User: A proline followed directly by another sits in a loop at the site on this target, a DUF4394 domain-containing protein from Steinhofvirus. The binder is an antibody Fv, numbered sequentially along each chain.

Target: MATGLRVRDPNSGRIVMDTSYRAGRVLDTIFFTANSGNSFNAGLSQGELFYRIGATNNTAVYPDTNILAQLNSLSVYKSGQYIYWSIGWGPNQALPPGYVWALMFGVY

Starting design: VH: QVQLVQSGAEVKKPGASVKVSCKASGYTSTLYFMHWVRQAPGQGLEWMGETFIGEGLTTYNEKFKGKATMTRDTSTSTAYMELSSLRSEDTAVYYCTILIYGDEYESYWGQGTLVTVSS VL: DIVMTQTPLSLSVTPGQPASISCRSSQSLLYNDGNNYLEWYLQKPGQSPKLLIYKASNRASGVPDRFSGSGSGTGFTLKISRVEAEDVGVYYCFQILTLTKTFGGGTKLEIK

The two are predicted to dock like this:
Amino acid sequence: MATGLRVRDPNSGRIVMDTSYRAGRVLDTIFFTANSGNSFNAGLSQGELFYRIGATNNTAVYPDTNILAQLNSLSVYKSGQYIYWSIGWGPNQALPPGYVWALMFGVY
Amino acid sequence: QVQLVQSGAEVKKPGASVKVSCKASGYTSTLYFMHWVRQAPGQGLEWMGETFIGEGLTTYNEKFKGKATMTRDTSTSTAYMELSSLRSEDTAVYYCTILIYGDEYESYWGQGTLVTVSS
Amino acid sequence: DIVMTQTPLSLSVTPGQPASISCRSSQSLLYNDGNNYLEWYLQKPGQSPKLLIYKASNRASGVPDRFSGSGSGTGFTLKISRVEAEDVGVYYCFQILTLTKTFGGGTKLEIK
Repeated sequence: MATGLRVRDPNSGRIVMDTSYRAGRVLDTIFFTANSGNSFNAGLSQGELFYRIGATNNTAVYPDTNILAQLNSLSVYKSGQYIYWSIGWGPNQALPPGYVWALMFGVY
Repeated sequence: QVQLVQSGAEVKKPGASVKVSCKASGYTSTLYFMHWVRQAPGQGLEWMGETFIGEGLTTYNEKFKGKATMTRDTSTSTAYMELSSLRSEDTAVYYCTILIYGDEYESYWGQGTLVTVSS
Repeated sequence: DIVMTQTPLSLSVTPGQPASISCRSSQSLLYNDGNNYLEWYLQKPGQSPKLLIYKASNRASGVPDRFSGSGSGTGFTLKISRVEAEDVGVYYCFQILTLTKTFGGGTKLEIK
């Protein structure tokens, strides 16, 4: 399904999806509080990864990009049917109460 | 408007189990924590733990690990807390509550479920 | 776990007079965003608790302005400028800063 989107790698700014001749497919959105982890999804082997990540709370304001700007590093990649993430903060930095990370991902 | 409706009072014998339910209505997001709070007769409030409803991630107060199991069913908007191996000291009112951490905080509480454990 | 200590255990107040309740935490509740993650609740007789104050000093929606919260770090105060009959109940402070949240022991307010 084509949506008319250009998706960029958040680290480099390069275009990683162009829907003019192929469609991206969202596979899942996962929520977590740990600074690193991984998740299985069989669809990850079917294309190139795209994703969006942000912090959110229970107010429907989603994602909160101010928190994302505070990170020292962010790594999201796939290997096989697993998506991996690692979030780097300054010392003693954590999400404020009521926030969780949200990671939407898919393939194109 | 958010409402939390809990299951009715329970009377159990020592050694039994009980499962308290908490149905949320008026709130369509799954991006929230359901908390469980205990109040023994004549005593104060005690935080037991929380479940992030979107994924079921649960944090327990260490005092209640092994005693309480907190789960949810997003299709029915219902959270559950099961207490196992009941003892007389487990007699209490058990509350569910949602804390919403927006620009202004909002707090919604169930009506409480009295669990009585007696021989 | 953060221990929350409330004083006094109870107080009896003539209607129209002020009341003050203290809460102390065993560790600072100040987060790196400048907020103190301390709440105050009132449980009226026979009712579920209701939120009065969040982030140490902000009144929840619908809470009368005679209620005010103050403090930072490890020491917090709830004040009622003029106590009314409907203010009877038990007041709890509650910290939400850490993964294990903790209530204070409660302060019972009665009318003389």

What kind of evidence is there?

Expert: All structures and binding outcomes here are computed predictions, with no affinity measurements behind them. Each mutant is compared with the working design, the best so far.

User: Does heavy-chain E to D at position 55 improve binding?

Expert: Yes, the predicted gain is large, and it becomes the working design. The start has no reliable pose, whereas D55, in CDR-H2, rests against target F32 and hydrogen-bonds to target T33, including its backbone. The shorter side chain may place its carboxylate at a better distance.

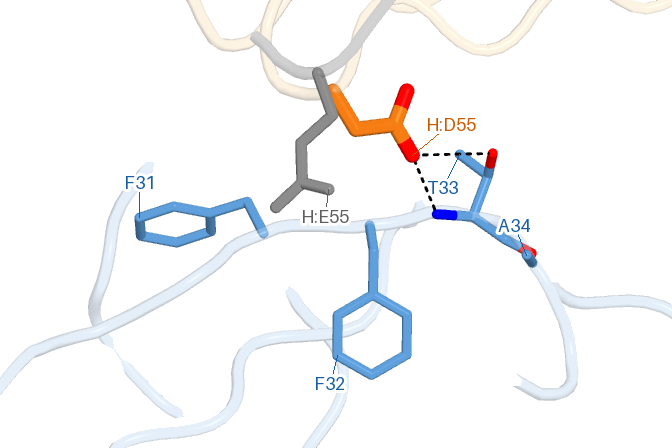
Heavy-chain E to D at position 55 near target F32 and T33, old binder overlaid on the new pose, with the old side chain gray, the new orange and target residues blue. In every panel, a dashed line is a polar contact in that particular model; the text follows the consensus of the predictions, so the two can differ.

User: Evaluate heavy-chain F to L at position 52 with light-chain N to Q at position 32.

Expert: It probably underperforms badly. Heavy-chain F52 lies against target F31, F32, T33 and V100, and light-chain N32 hydrogen-bonds to target Q70. The mutant has no dependable pose, and either edit could be responsible.

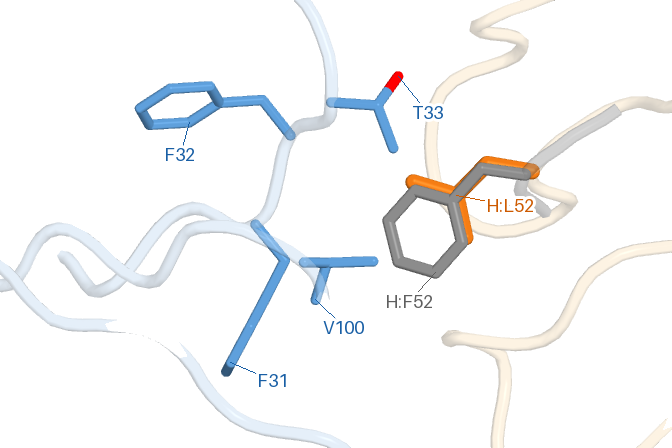
Heavy-chain F to L at position 52, overlaid near target F31, F32, T33 and V100.

User: Would you keep or drop heavy-chain F to I at position 52, L to F at 57 and Y to I at 101, with light-chain D to L at 33?

Expert: Drop it; predicted binding suffers greatly, and no clear pose emerges. The F52 ring goes, as does the Y101 ring against target P97 and G98. Heavy-chain L57 contacts target T33 and A34, while light-chain D33 only grazes target P96. No single edit can be blamed.

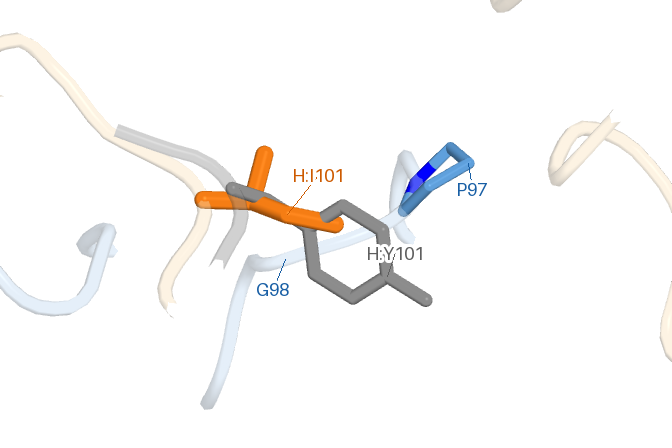
Heavy-chain Y to I at position 101, near target P97 and G98.

User: How does heavy-chain L to I at position 31 with D to V at 55 stack up?

Expert: Far behind in the predictions, without a settled pose. L31 sits against target F31 and N58, and isoleucine keeps its hydrophobic character. Valine cannot make D55's side-chain hydrogen bonds, so it is the likelier culprit.

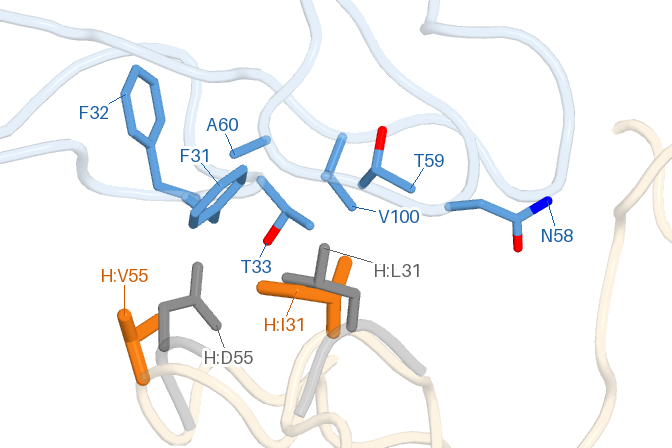
Heavy-chain L to I at position 31 and D to V at 55, overlaid near target F31, T33 and N58.

User: With heavy-chain Y to V at position 27, S to T at 29, L to I at 31 and L to R at 57, does it hold on as well?

Expert: Yes, and even better by prediction, so all four carry forward. I31 keeps target F31 and N58 and adds a backbone hydrogen bond to N58, which T29 now brushes. R57 retains target A34 but leaves T33, and position 27 makes no lasting contact either way. Credit is unclear, but I31 is evidently tolerated.

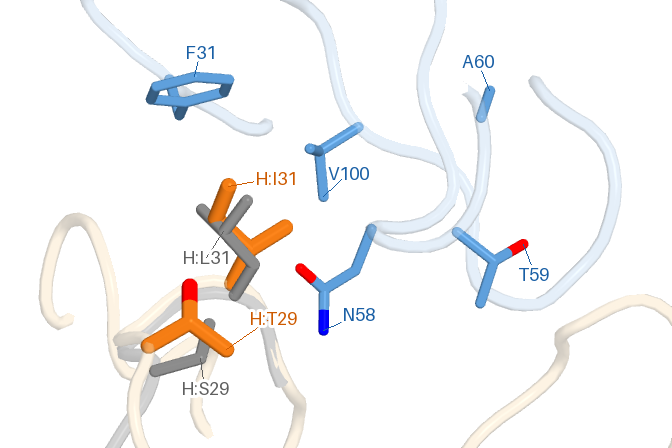
Heavy-chain L to I at position 31 and S to T at 29, near target F31 and N58.

User: What would you expect from heavy-chain D to Y at position 55 with light-chain L to V at 97?

Expert: Probably much weaker binding, with no trustworthy pose. Light-chain L97 only skims target P97, so suspicion falls on the bulky ring replacing the carboxylate beside target T33.

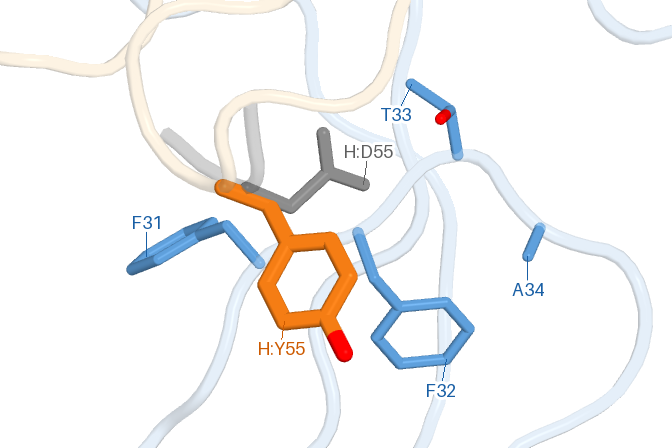
Heavy-chain D to Y at position 55, overlaid near target F32 and T33.

User: Do heavy-chain F to Y at position 33, R to K at 57, Y to H at 101 and G to Q at 102 improve binding?

Expert: No, predicted binding is worse. Y33 gains a hydrogen bond to the target Y99 backbone but leaves T33, and K57 only brushes target T33 and A34. H101 gives up target N57, P97 and G98, although Q102 settles against N57. The losses seem to outweigh the gains.

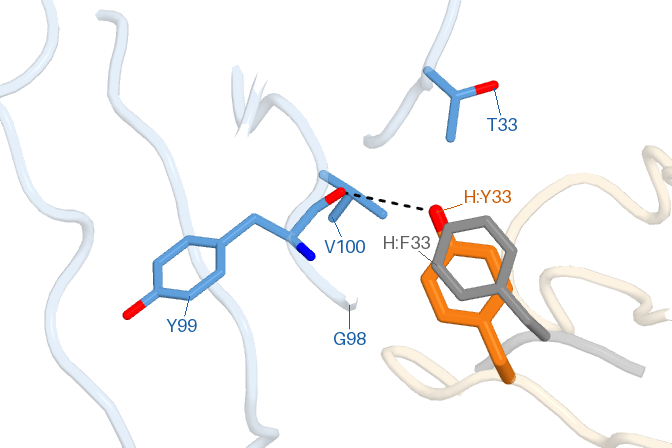
Heavy-chain F to Y at position 33, near target T33, G98, Y99 and V100.

User: Evaluate heavy-chain I to T at position 31, D to F at 55 and R to M at 57, with light-chain Y to S at 31.

Expert: It probably falls far short, and its pose is uncertain. D55's hydrogen bonds go, and the residues touching target F31 and A34 change. Serine also removes light-chain Y31, which leans on target P96 and hydrogen-bonds to the A94 backbone. Any of these could matter.

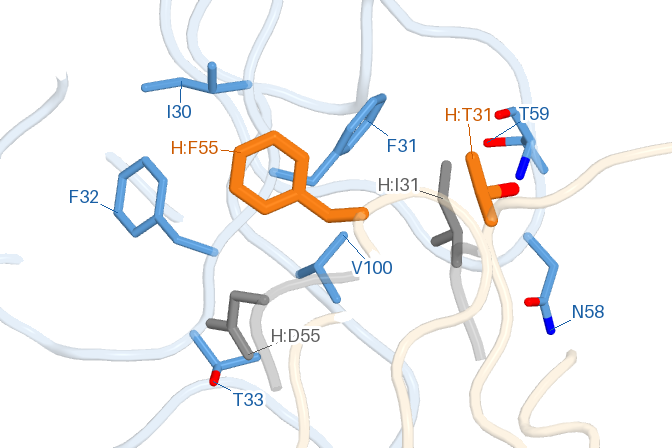
Heavy-chain I to T at position 31 and D to F at 55, near target F31, F32, T33 and N58.

User: Keep or drop heavy-chain F to L at position 52 with light-chain Y to G at 31?

Expert: Drop it; modelled binding falls steeply, leaving no convincing pose. It removes rings from separate patches, around target F31 and P96, and their costs cannot be separated.

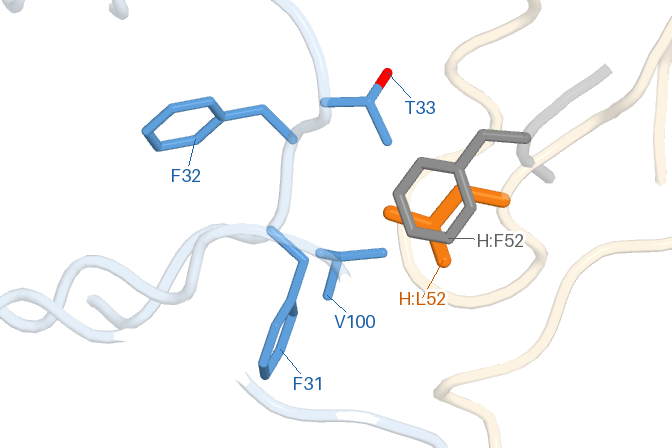
Heavy-chain F to L at position 52, near target F31, F32, T33 and V100.

User: Where does heavy-chain T to A at position 58 with light-chain Y to F at 37 stand?

Expert: Ahead by prediction, making it the working design. Heavy-chain position 58 has no persistent contact before or after, and light-chain F37 meets target P97 as the tyrosine does. Heavy-chain R57 gains a hydrogen bond to the target T33 backbone, but the edited residues' own contacts don't explain the improvement.

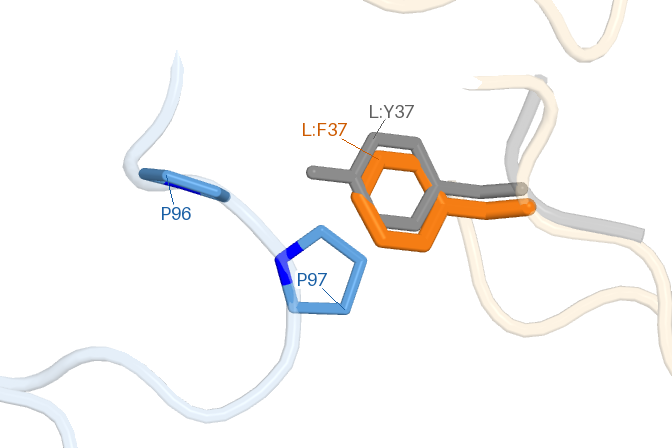
Light-chain Y to F at position 37, near target P96 and P97.

User: With heavy-chain Y to E at position 101 and S to A at 107, does it hold on as well?

Expert: Yes, about as well in the model, so the working design stays. E101, in CDR-H3, leaves target P97 and G98, and its backbone hydrogen bond moves from target N57 to T59. Heavy-chain F52 loses target F32, and position 107 has no steady contact. A ring at 101 appears dispensable.

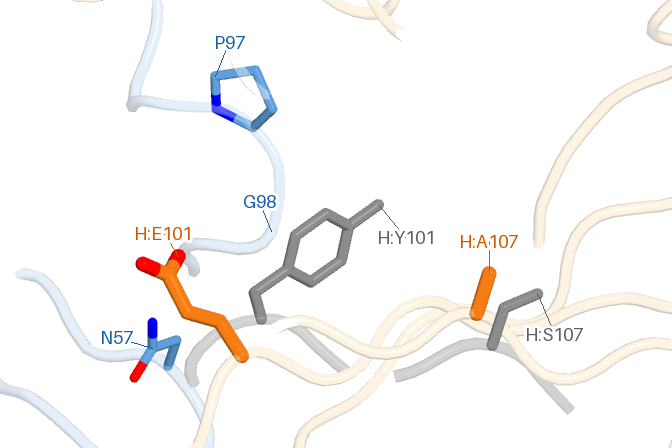
Heavy-chain Y to E at position 101 and S to A at 107, near target N57, P97 and G98.

User: What would you expect from heavy-chain I to K at position 31 with Y to M at 101?

Expert: Probably stronger binding, and both carry forward. K31 keeps target F31 and N58 and adds hydrogen bonds to T56 and the N57 backbone, plausibly because lysine combines a hydrophobic stem with a polar tip. M101 leaves target P97 but lies against N57, G98 and Y99, its backbone now bonding to N58 and T59. The heavy-chain L99 backbone also bonds to target N58. Neither edit is tested alone.

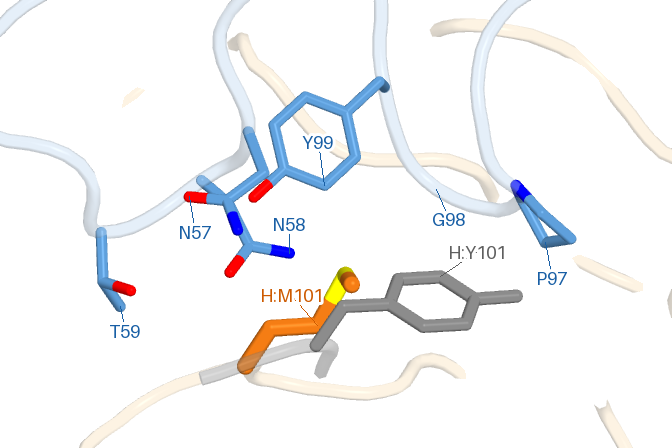
Heavy-chain Y to M at position 101, near target N57, N58, T59, G98 and Y99.

User: Do heavy-chain Y to H at position 32 and G to N at 102 improve binding?

Expert: No, predicted binding is much worse. H32 contacts target T59 where Y32 meets N58, and N102, like the glycine, makes only glancing contact. Heavy-chain K31 loses its hydrogen bonds and its contact with target N58, suggesting a disturbed fit along this loop.

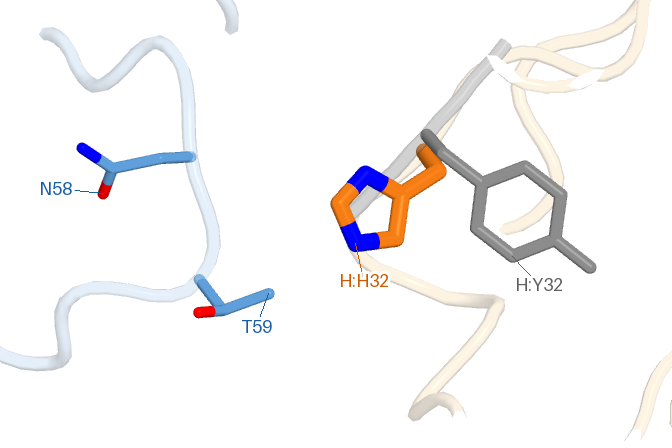
Heavy-chain Y to H at position 32, near target N58 and T59.

User: Evaluate heavy-chain F to A at position 52.

Expert: It probably underperforms by a wide margin. Alanine just grazes target T33, abandoning F31, F32 and V100. Heavy-chain L99 and M101 also lose their backbone bonds to target N58, while M101 shifts from N57 onto N58. This lone edit suggests the ring anchors the wider interface.

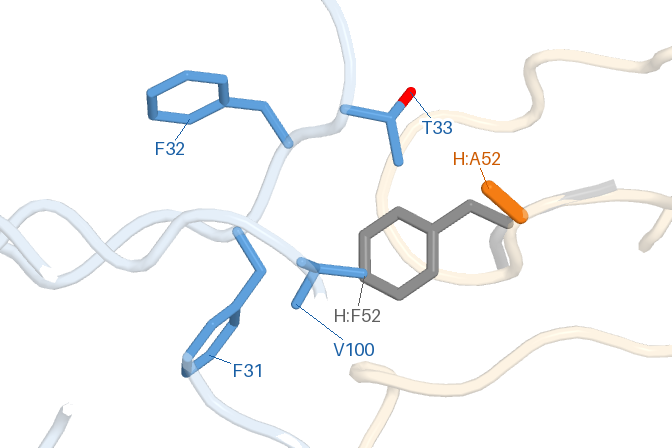
Heavy-chain F to A at position 52, near target F31, F32, T33 and V100.

User: Keep or drop heavy-chain Y to G at position 32, F to D at 33 and L to F at 99, with light-chain Y to E at 31?

Expert: Drop it; computed binding suffers heavily, with no reliable pose. It strips rings from target N58, from T33, G98 and V100, and from L95 and P96, and alters L99, whose backbone bonds to N58. Acids probably suit the largely nonpolar patches poorly, though no edit is isolated.

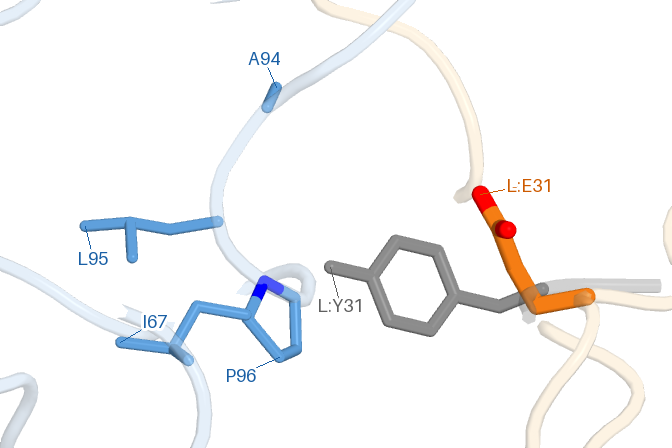
Light-chain Y to E at position 31, overlaid near target A94, L95 and P96.

User: How does heavy-chain F to Y at position 52 stack up, with light-chain Y to F at 31, F to Y at 37 and L to R at 97?

Expert: Far behind, as predicted. Heavy-chain Y52 loses target F32, and M101 loses target Y99. Light-chain F31 retains its packing but loses the hydrogen bond to target A94, while contacts at light-chain 37 and 97 are unchanged. Hydroxyl placement may matter even when every ring remains.

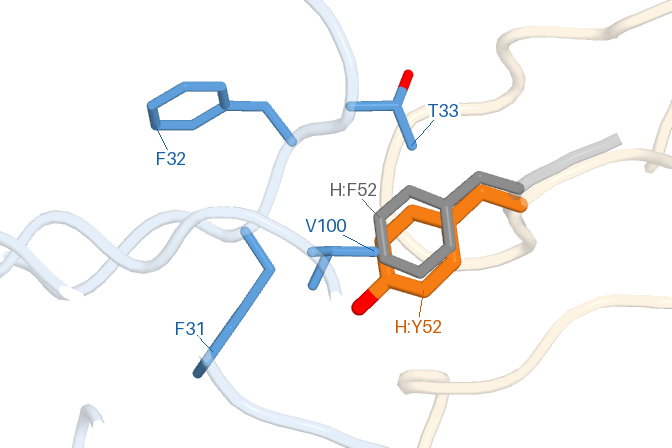
Heavy-chain F to Y at position 52, near target F31, F32, T33 and V100.

User: Which design is best overall?

Expert: The one carrying heavy-chain V27, T29, K31, D55, R57, A58 and M101 with light-chain F37. It has a confidently modelled interface and far better predicted binding than the start.

Final design: VH: QVQLVQSGAEVKKPGASVKVSCKASGVTTTKYFMHWVRQAPGQGLEWMGETFIGDGRATYNEKFKGKATMTRDTSTSTAYMELSSLRSEDTAVYYCTILIMGDEYESYWGQGTLVTVSS VL: DIVMTQTPLSLSVTPGQPASISCRSSQSLLYNDGNNFLEWYLQKPGQSPKLLIYKASNRASGVPDRFSGSGSGTGFTLKISRVEAEDVGVYYCFQILTLTKTFGGGTKLEIK

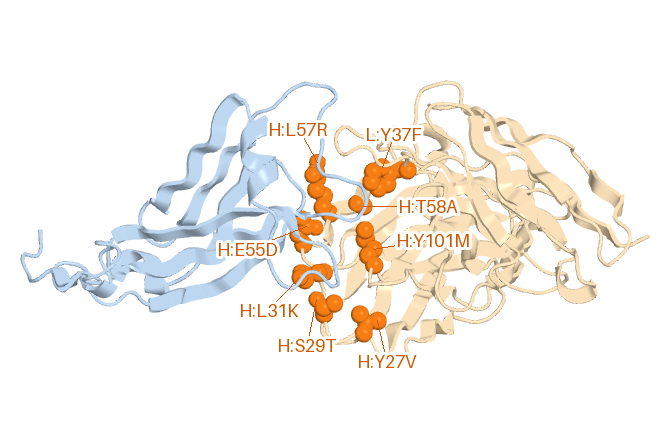
The final complex, with the target pale blue, the binder pale orange and side chains that differ from the start as orange spheres.

User: What does this target want from a binder?

Expert: The predictions favor phenylalanine at heavy-chain 52, against target F31, F32 and V100, and a short carboxylate at heavy-chain 55 to hydrogen-bond with T33. These have single-edit support.

Combined edits suggest the rest. Along target T56 to T59, the favored heavy chain offers a long hydrogen-bond donor in K31, a ring in Y32 and a flexible M101, with F33 covering target G98 and V100. Target P96 and P97 suit light-chain rings at 31 and 37, with Y31's hydroxyl available for the A94 backbone. Light-chain I96 also meets P97, and light-chain N32 bonds to target Q70.

The predictions argue against shrinking heavy-chain F52, lengthening D55 or making it hydrophobic, and trading those contact rings for small or acidic residues.